The target was protein TonB from Pantoea.

Target sequence: MKHILTALLIILSASVHAENKIAYPDRAEKLRFGGEVELIYDVSPQGVVSNVRILNVHPKYLFDREVKRQMSNWTFPKNAPKKDVPLKIIFKPI

Starting nanobody (VHH), numbered sequentially along the chain: QVQLVESGGGLVQAGGSLRLSCAASGSTSGILSMGWYRQAPGKQRELVAAILFGTTIKYADSVKGRFTLSRDNAKNTVYLQMNSLKPEDTAVYYCNVFAGAEYWGQGTQVTVSS

Modelled complex:
Amino acid sequence: MKHILTALLIILSASVHAENKIAYPDRAEKLRFGGEVELIYDVSPQGVVSNVRILNVHPKYLFDREVKRQMSNWTFPKNAPKKDVPLKIIFKPI
Amino acid sequence: QVQLVESGGGLVQAGGSLRLSCAASGSTSGILSMGWYRQAPGKQRELVAAILFGTTIKYADSVKGRFTLSRDNAKNTVYLQMNSLKPEDTAVYYCNVFAGAEYWGQGTQVTVSS
């Protein structure tokens, strides 16, 4: 039998934690309200979302506040800032 | 995966023109933006021009009125028409695409001599 020496393989994962997602807001989903949001955002040197700018939203005033609230919990690698990252979200009722 | 093919760089006299091309292929249905960044020696990479969501075009202030971004929707190709070129436009120009992930071209050199 051959001895297998297992080298420690350090897989460098980004300091990204919980999956960055936008969940369908519970009440909108239950009421079968759909919508669409197109936005751009920045990522700060601290690895958080900043400066969210809504470019298009339909219907107005339904999803935009909740999308921004959920994005405030997103995390990214530190010291890798980004500007004008595009995001499109479509909420399709079932 | 998205593959990018860039072309159109070169050497040009101040006041001249160049046209850059970037064709995207592969998994292109998810493209949210296409555009151009540039990086001069010793400087950080900066936005030149981008088309967002197929409709909104942004330009860096330093190129407004001189550069025009356009898109051929059928070919998933963007063009950067660069007119009235200045020595300070000298840089490596990179195609940039967001499609789930961020993709970069290999870069094309633009050199503007005075």

All structures and outcomes described here are predictions from a structural model, unverified by measurement.

## Round 1: Phe53→Tyr

In the binder's CDR2, Phe53 lay against target Glu38, Leu39, Leu55, Pro86 and Leu87. The Phe53→Tyr variant showed reduced predicted binding, leaving the starting design as the current lead. The nanobody docked differently, with Tyr53 touching target Leu62 and Glu66 and hydrogen-bonding to the latter. The original, largely nonpolar site probably accommodated the added hydroxyl poorly.

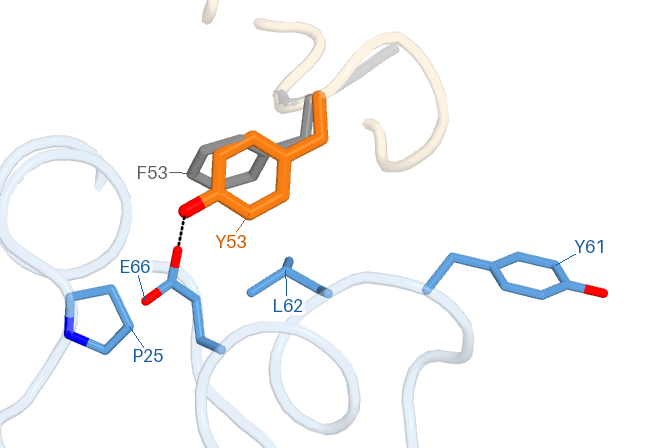
Phe53→Tyr, with the old binder laid onto the new pose, the old side chain in gray, the new in orange, and target Pro25, Tyr61, Leu62 and Glu66 in blue. The close-ups each come from a single predicted structure, whose polar contacts are dashed; a bond that most other predictions lack is treated as absent in the text.

## Round 2: Gly30→Asn, Thr56→Val, Phe98→Gln

Binder Gly30 (CDR1) and Thr56 (CDR2) had no stable target contacts, while Phe98 (CDR3) rested on target Val85 and Pro86. The predicted verdict on the triple mutant was an impaired binder. Asn30 and Val56 gained no lasting contacts, and Gln98 kept only Pro86. Losing the ring against Val85 was a plausible cause, though that mutation was not isolated.

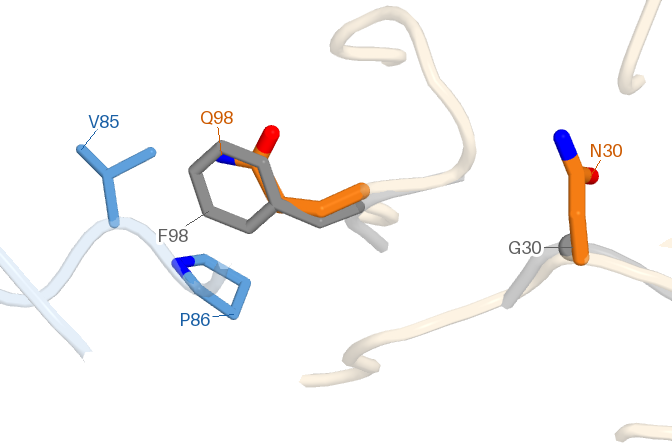
Phe98→Gln and Gly30→Asn, with target Val85 and Pro86.

## Round 3: Leu32→Met

Leu32, in the binder's CDR1, spanned target Pro86, Leu87 and Lys88. The Leu32→Met mutant looked like a large step backward in the model. Met32 reached only Lys88, suggesting that branched leucine fitted this strand better than the longer, more flexible methionine.

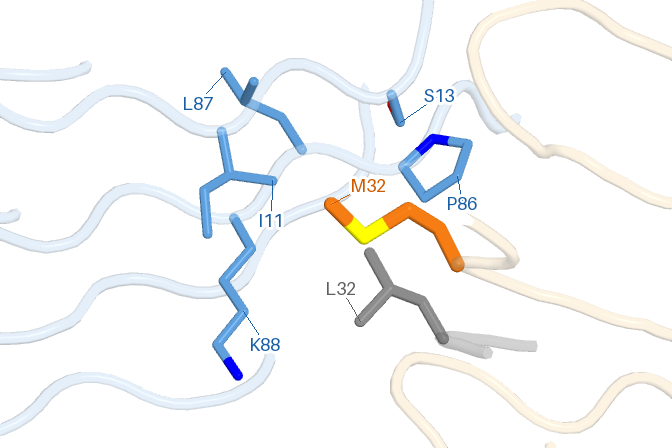
Leu32→Met, with target residues including Pro86, Leu87 and Lys88.

## Round 4: Phe53→Tyr, Phe98→Leu

Both binder phenylalanines touched target Pro86, with Phe53 also reaching the Leu39 and Leu55 patch and Phe98 reaching Val85. Following the two mutations, the complex showed severely impaired predicted binding. The model could not place the nanobody reliably, so no new contacts could be read. Tyr53 had already been unfavorable alone, and the smaller Leu98 may have added to the cost.

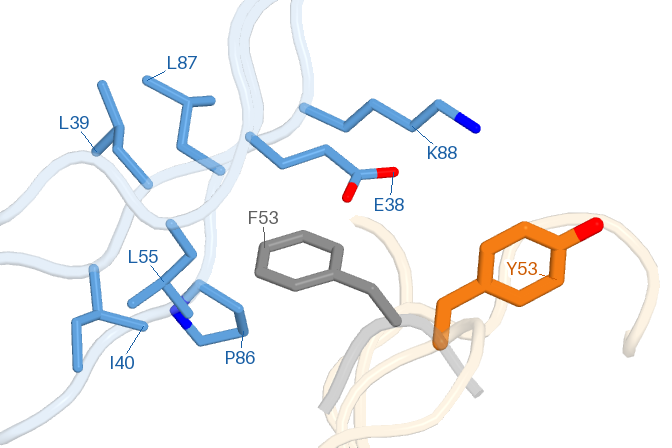
Phe53→Tyr laid onto the earlier design's pose, with target residues including Leu39, Leu55 and Pro86.

## Round 5: Ser33→Leu

Binder Ser33, in CDR1, only grazed target Pro86. The Ser33→Leu variant showed greatly reduced predicted binding. No dependable docking emerged to explain why. A branched, nonpolar side chain may have been a poor match for the space near target Asp84 and Pro86.

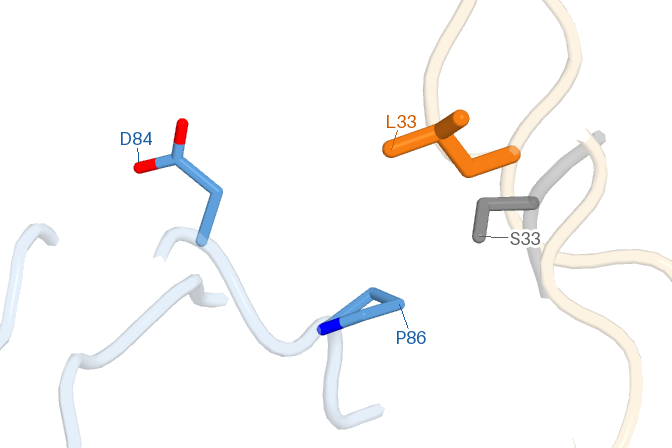
Ser33→Leu, with target Asp84 and Pro86.

## Round 6: Phe53→Glu, Phe98→Trp

Binder Phe53 sat among three target leucines, Pro86 and Glu38, while Phe98 covered target Val85 and Pro86. The computed verdict on this pair of mutations was a badly impaired binder. Its position on the target became uncertain. Placing a carboxylate among leucines and beside an acid was the likely problem, and the effect of Trp98 could not be separated from it.

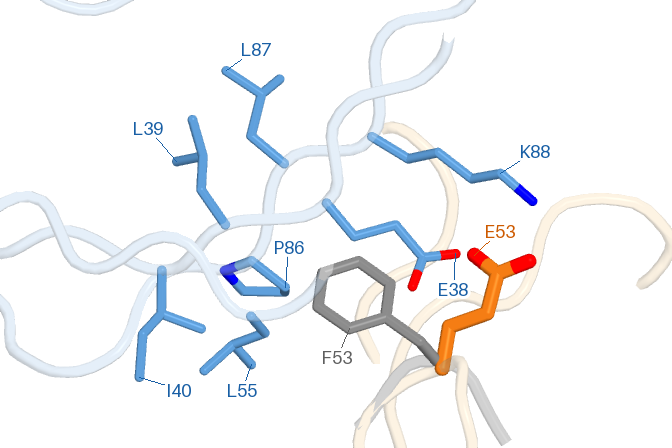
Phe53→Glu laid onto the earlier design's pose, with target residues including Glu38, Leu55 and Leu87.

## Round 7: Leu52→Phe, Thr56→Ile, Lys58→Val

In the binder's CDR2, Leu52 touched target Ile40 and Leu55, and Thr56 had no consistent partner. Lys58 formed a salt bridge with target Asp84 but sat near the like charge of target Arg53. The triple mutant looked like an improvement in predicted binding and became the current lead.

The pose shifted. Phe52 kept Ile40 and Leu55 and added Asp84, Ile56 met Leu55, and Val58 had no stable contact. Binder framework residue Tyr37 gained a hydrogen bond to Asp84, while binder Leu32 lost target Lys88. Fuller nonpolar cover of Leu55 and relief of charge repulsion may together have outweighed the lost salt bridge, but no single mutation could be credited.

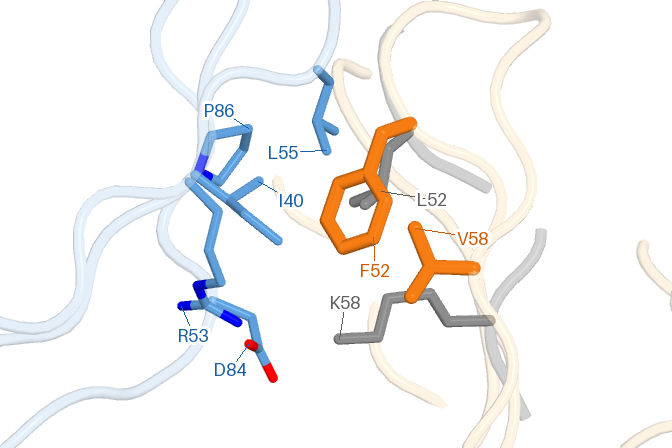
Leu52→Phe and Lys58→Val, with target Ile40, Arg53, Leu55, Asp84 and Pro86.

## Round 8: Phe53→Tyr

In the current lead, binder Phe53 touched target Lys88 as well as its original partners. Following Phe53→Tyr, the modelled complex showed sharply impaired binding. This time no convincing pose was found. The site apparently remained intolerant of a hydroxyl on the ring, even with the neighboring CDR2 residues changed.

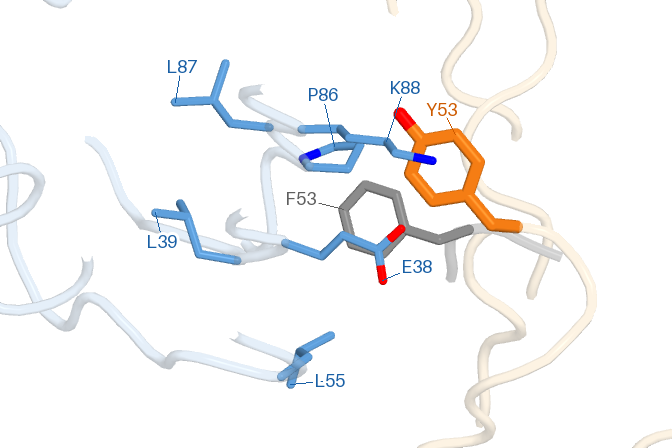
Phe53→Tyr laid onto the earlier design's pose, with target residues including Leu39, Pro86 and Lys88.

## Round 9: Ile56→Val, Phe98→Ser

Binder Ile56 leaned on target Leu55, and Phe98 on target Val85 and Pro86. The double variant showed reduced predicted binding. Val56 still reached Leu55, but Ser98 kept only Pro86. As with glutamine in round 2, a polar replacement lost Val85, pointing to position 98 as the likelier cause.

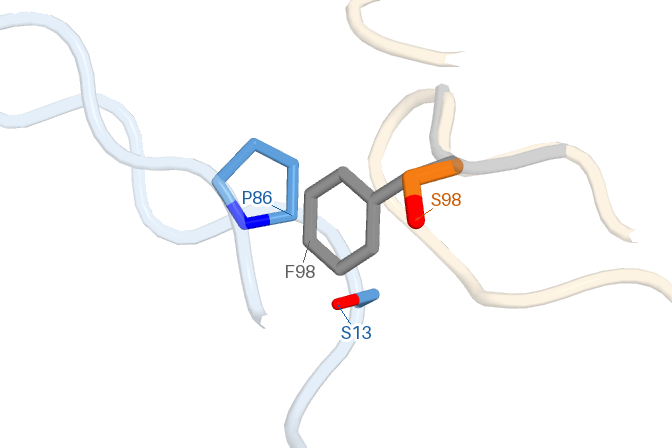
Phe98→Ser, with the old binder laid onto the new pose and target Ser13 and Pro86 drawn.

## Round 10: Leu32→Thr, Phe53→Glu

Binder Leu32 touched target Pro86, while Phe53 bridged the target strands carrying Leu39, Leu55 and Pro86. The model's verdict on these mutations was a much weaker binder. It gave no trustworthy arrangement of the complex. As in round 6, an acid near target Glu38 was probably unfavorable, and the shorter Thr32 may also have given up packing.

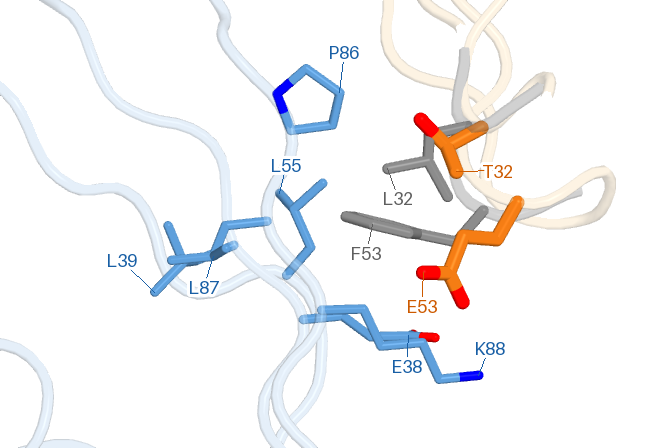
Phe53→Glu and Leu32→Thr laid onto the earlier design's pose, with target residues including Glu38, Leu55 and Pro86.

## Round 11: Phe52→Tyr, Ile56→Thr

Binder Phe52 contacted target Ile40, Leu55 and Asp84, and Ile56 shared Leu55. In predicted binding, the double mutant honestly looked like a wash, and it was not carried forward. Tyr52 kept Ile40 and Leu55 but lost Asp84, Thr56 still touched Leu55, and binder Phe53 lost target Leu39. Positions 52 and 56 seemed to tolerate hydroxyls, perhaps because the nonpolar parts of both side chains still covered Leu55.

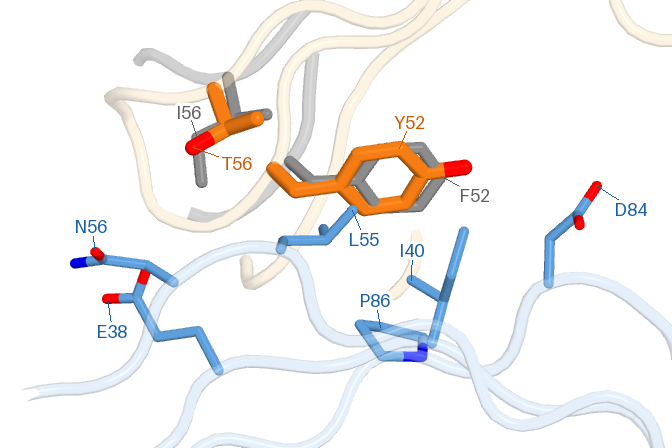
Phe52→Tyr and Ile56→Thr, with target residues including Ile40, Leu55 and Asp84.

## Round 12: Ile56→Ser, Phe98→Tyr

The binder's Ile56 covered target Leu55, and its Phe98 covered target Val85 and Pro86. This variant showed greatly reduced binding in the model. Its placement was too uncertain to assign contacts. Serine may have been too small to cover Leu55, or the tyrosine hydroxyl may have been awkward to bury; the round could not distinguish the two.

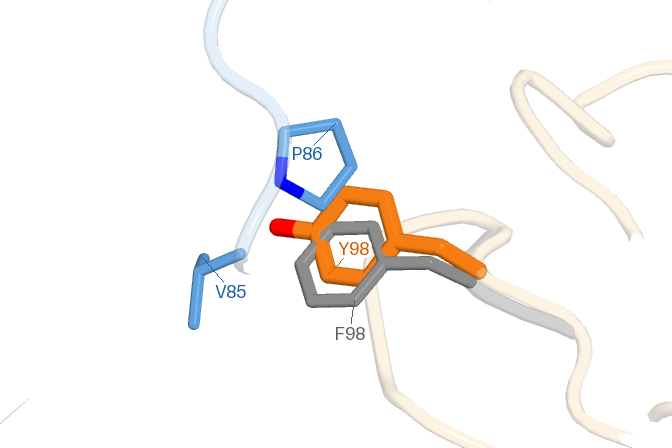
Phe98→Tyr laid onto the earlier design's pose, with target Val85 and Pro86.

## Round 13: Met34→Phe, Phe98→Trp

Binder Met34, in CDR1, made no persistent target contact, whereas Phe98 lay over target Val85 and Pro86. The predicted verdict was an improved binder, and both mutations joined the current lead. Trp98 kept the same partners, Phe34 did not engage the target, and binder Val58 now reached target Leu55. The broader indole may have covered its patch more fully, or Phe34 may have adjusted the loops from within. Neither mutation was tested alone.

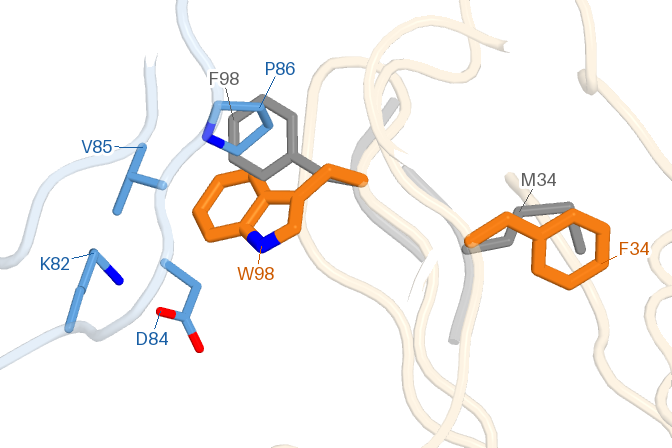
Phe98→Trp and Met34→Phe, with target Lys82, Asp84, Val85 and Pro86.

## Round 14: Ser33→Arg

Binder Ser33 still made only glancing contact with target Pro86. Following Ser33→Arg, the complex showed improved predicted binding, and the variant became the current lead. Arg33 hydrogen-bonded to the backbone of target Lys83 and Asp84 and lay against Asp84. Its long, flexible side chain probably delivered hydrogen-bond donors to this loop, which serine was too short to reach and the leucine of round 5 could not bond with.

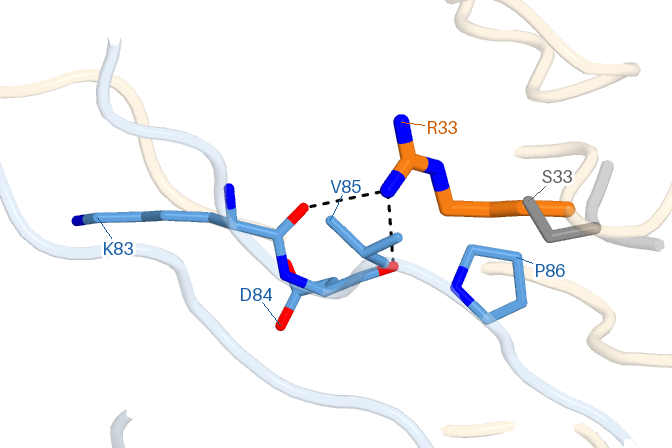
Ser33→Arg, with target Lys83, Asp84, Val85 and Pro86.

## Round 15: Arg33→Ala, Phe52→Leu, Trp98→Ala

Binder Arg33 held the target's Lys83–Asp84 backbone, Phe52 touched target Ile40, Leu55 and Asp84, and Trp98 covered target Val85 and Pro86. The triple mutant looked like a major step backward in predicted binding. No well-defined complex remained. Removing the arginine's hydrogen bonds and two aromatic surfaces probably stripped away too much interface, though each mutation's share was unknown.

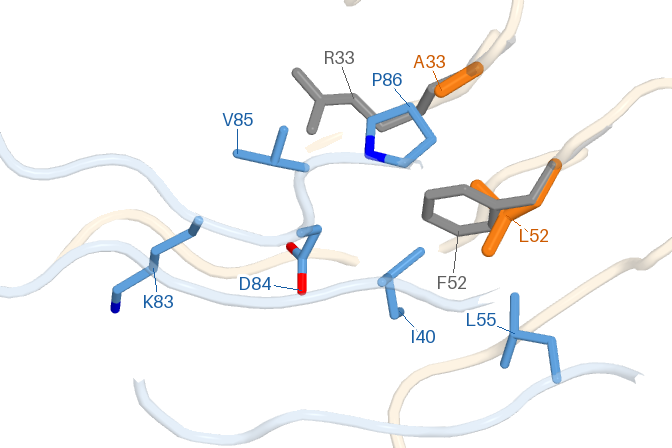
Phe52→Leu and Arg33→Ala laid onto the earlier design's pose, with target residues including Ile40, Leu55, Lys83 and Asp84.

## Round 16: Arg33→Gln, Phe52→Ile, Phe53→Ser

Binder Arg33 and Phe52 both met target Asp84, while Phe52 and Phe53 together covered the target patch around Ile40, Leu55 and Pro86. Following these mutations, the computed complex showed heavily impaired binding. The model did not settle on a docking. Losing two adjacent rings was a likely cause, and the shorter Gln33 may also have missed the target loop.

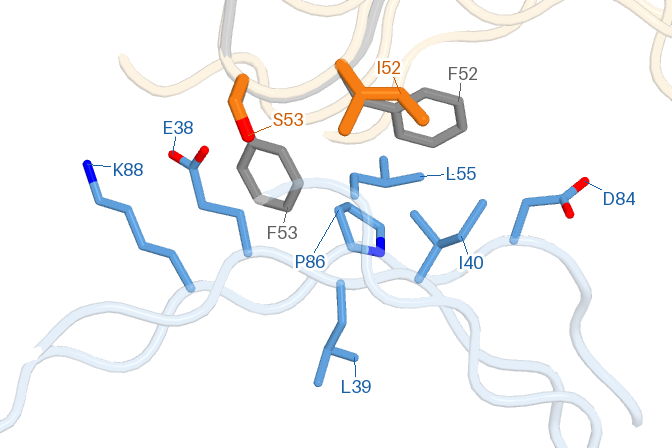
Phe53→Ser and Phe52→Ile laid onto the earlier design's pose, with target residues including Leu39, Ile40, Leu55 and Pro86.

## The resulting design

The best design overall came from round 14 and carried Ser33→Arg, Met34→Phe, Leu52→Phe, Thr56→Ile, Lys58→Val and Phe98→Trp. It was predicted to bind far better than the starting nanobody, with a confidently modelled interface.

Final sequence: QVQLVESGGGLVQAGGSLRLSCAASGSTSGILRFGWYRQAPGKQRELVAAIFFGTIIVYADSVKGRFTLSRDNAKNTVYLQMNSLKPEDTAVYYCNVWAGAEYWGQGTQVTVSS

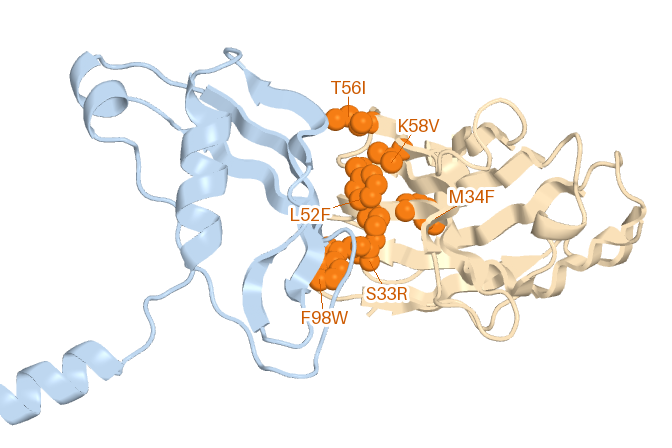
The whole final complex, with the target in pale blue, the binder in pale orange and side chains that differ from the start as orange spheres.

## What this target wants

The predictions favored hydrophobic cover over the target strands bearing Leu39, Ile40, Leu55, Val85 and Pro86. Binder Phe53 was central: even tyrosine was unfavorable there, and every variant with glutamate or serine fared much worse. Leucine was preferred to methionine at binder position 32. At 98, the favored designs had phenylalanine or, together with Phe34, tryptophan. Smaller residues and tyrosine appeared there only in poorer variants, always alongside other mutations.

Around target Leu55, the model favored the binder combination of an aromatic residue at 52, isoleucine at 56 and valine in place of lysine at 58, while accepting Tyr52 with Thr56. At the target's Lys83–Asp84 loop, it favored hydrogen-bond donors, supplied by binder Arg33 and Tyr37. The clearest changes to avoid, each predicted to harm binding on its own, were tyrosine at binder position 53, methionine at 32 and leucine at 33.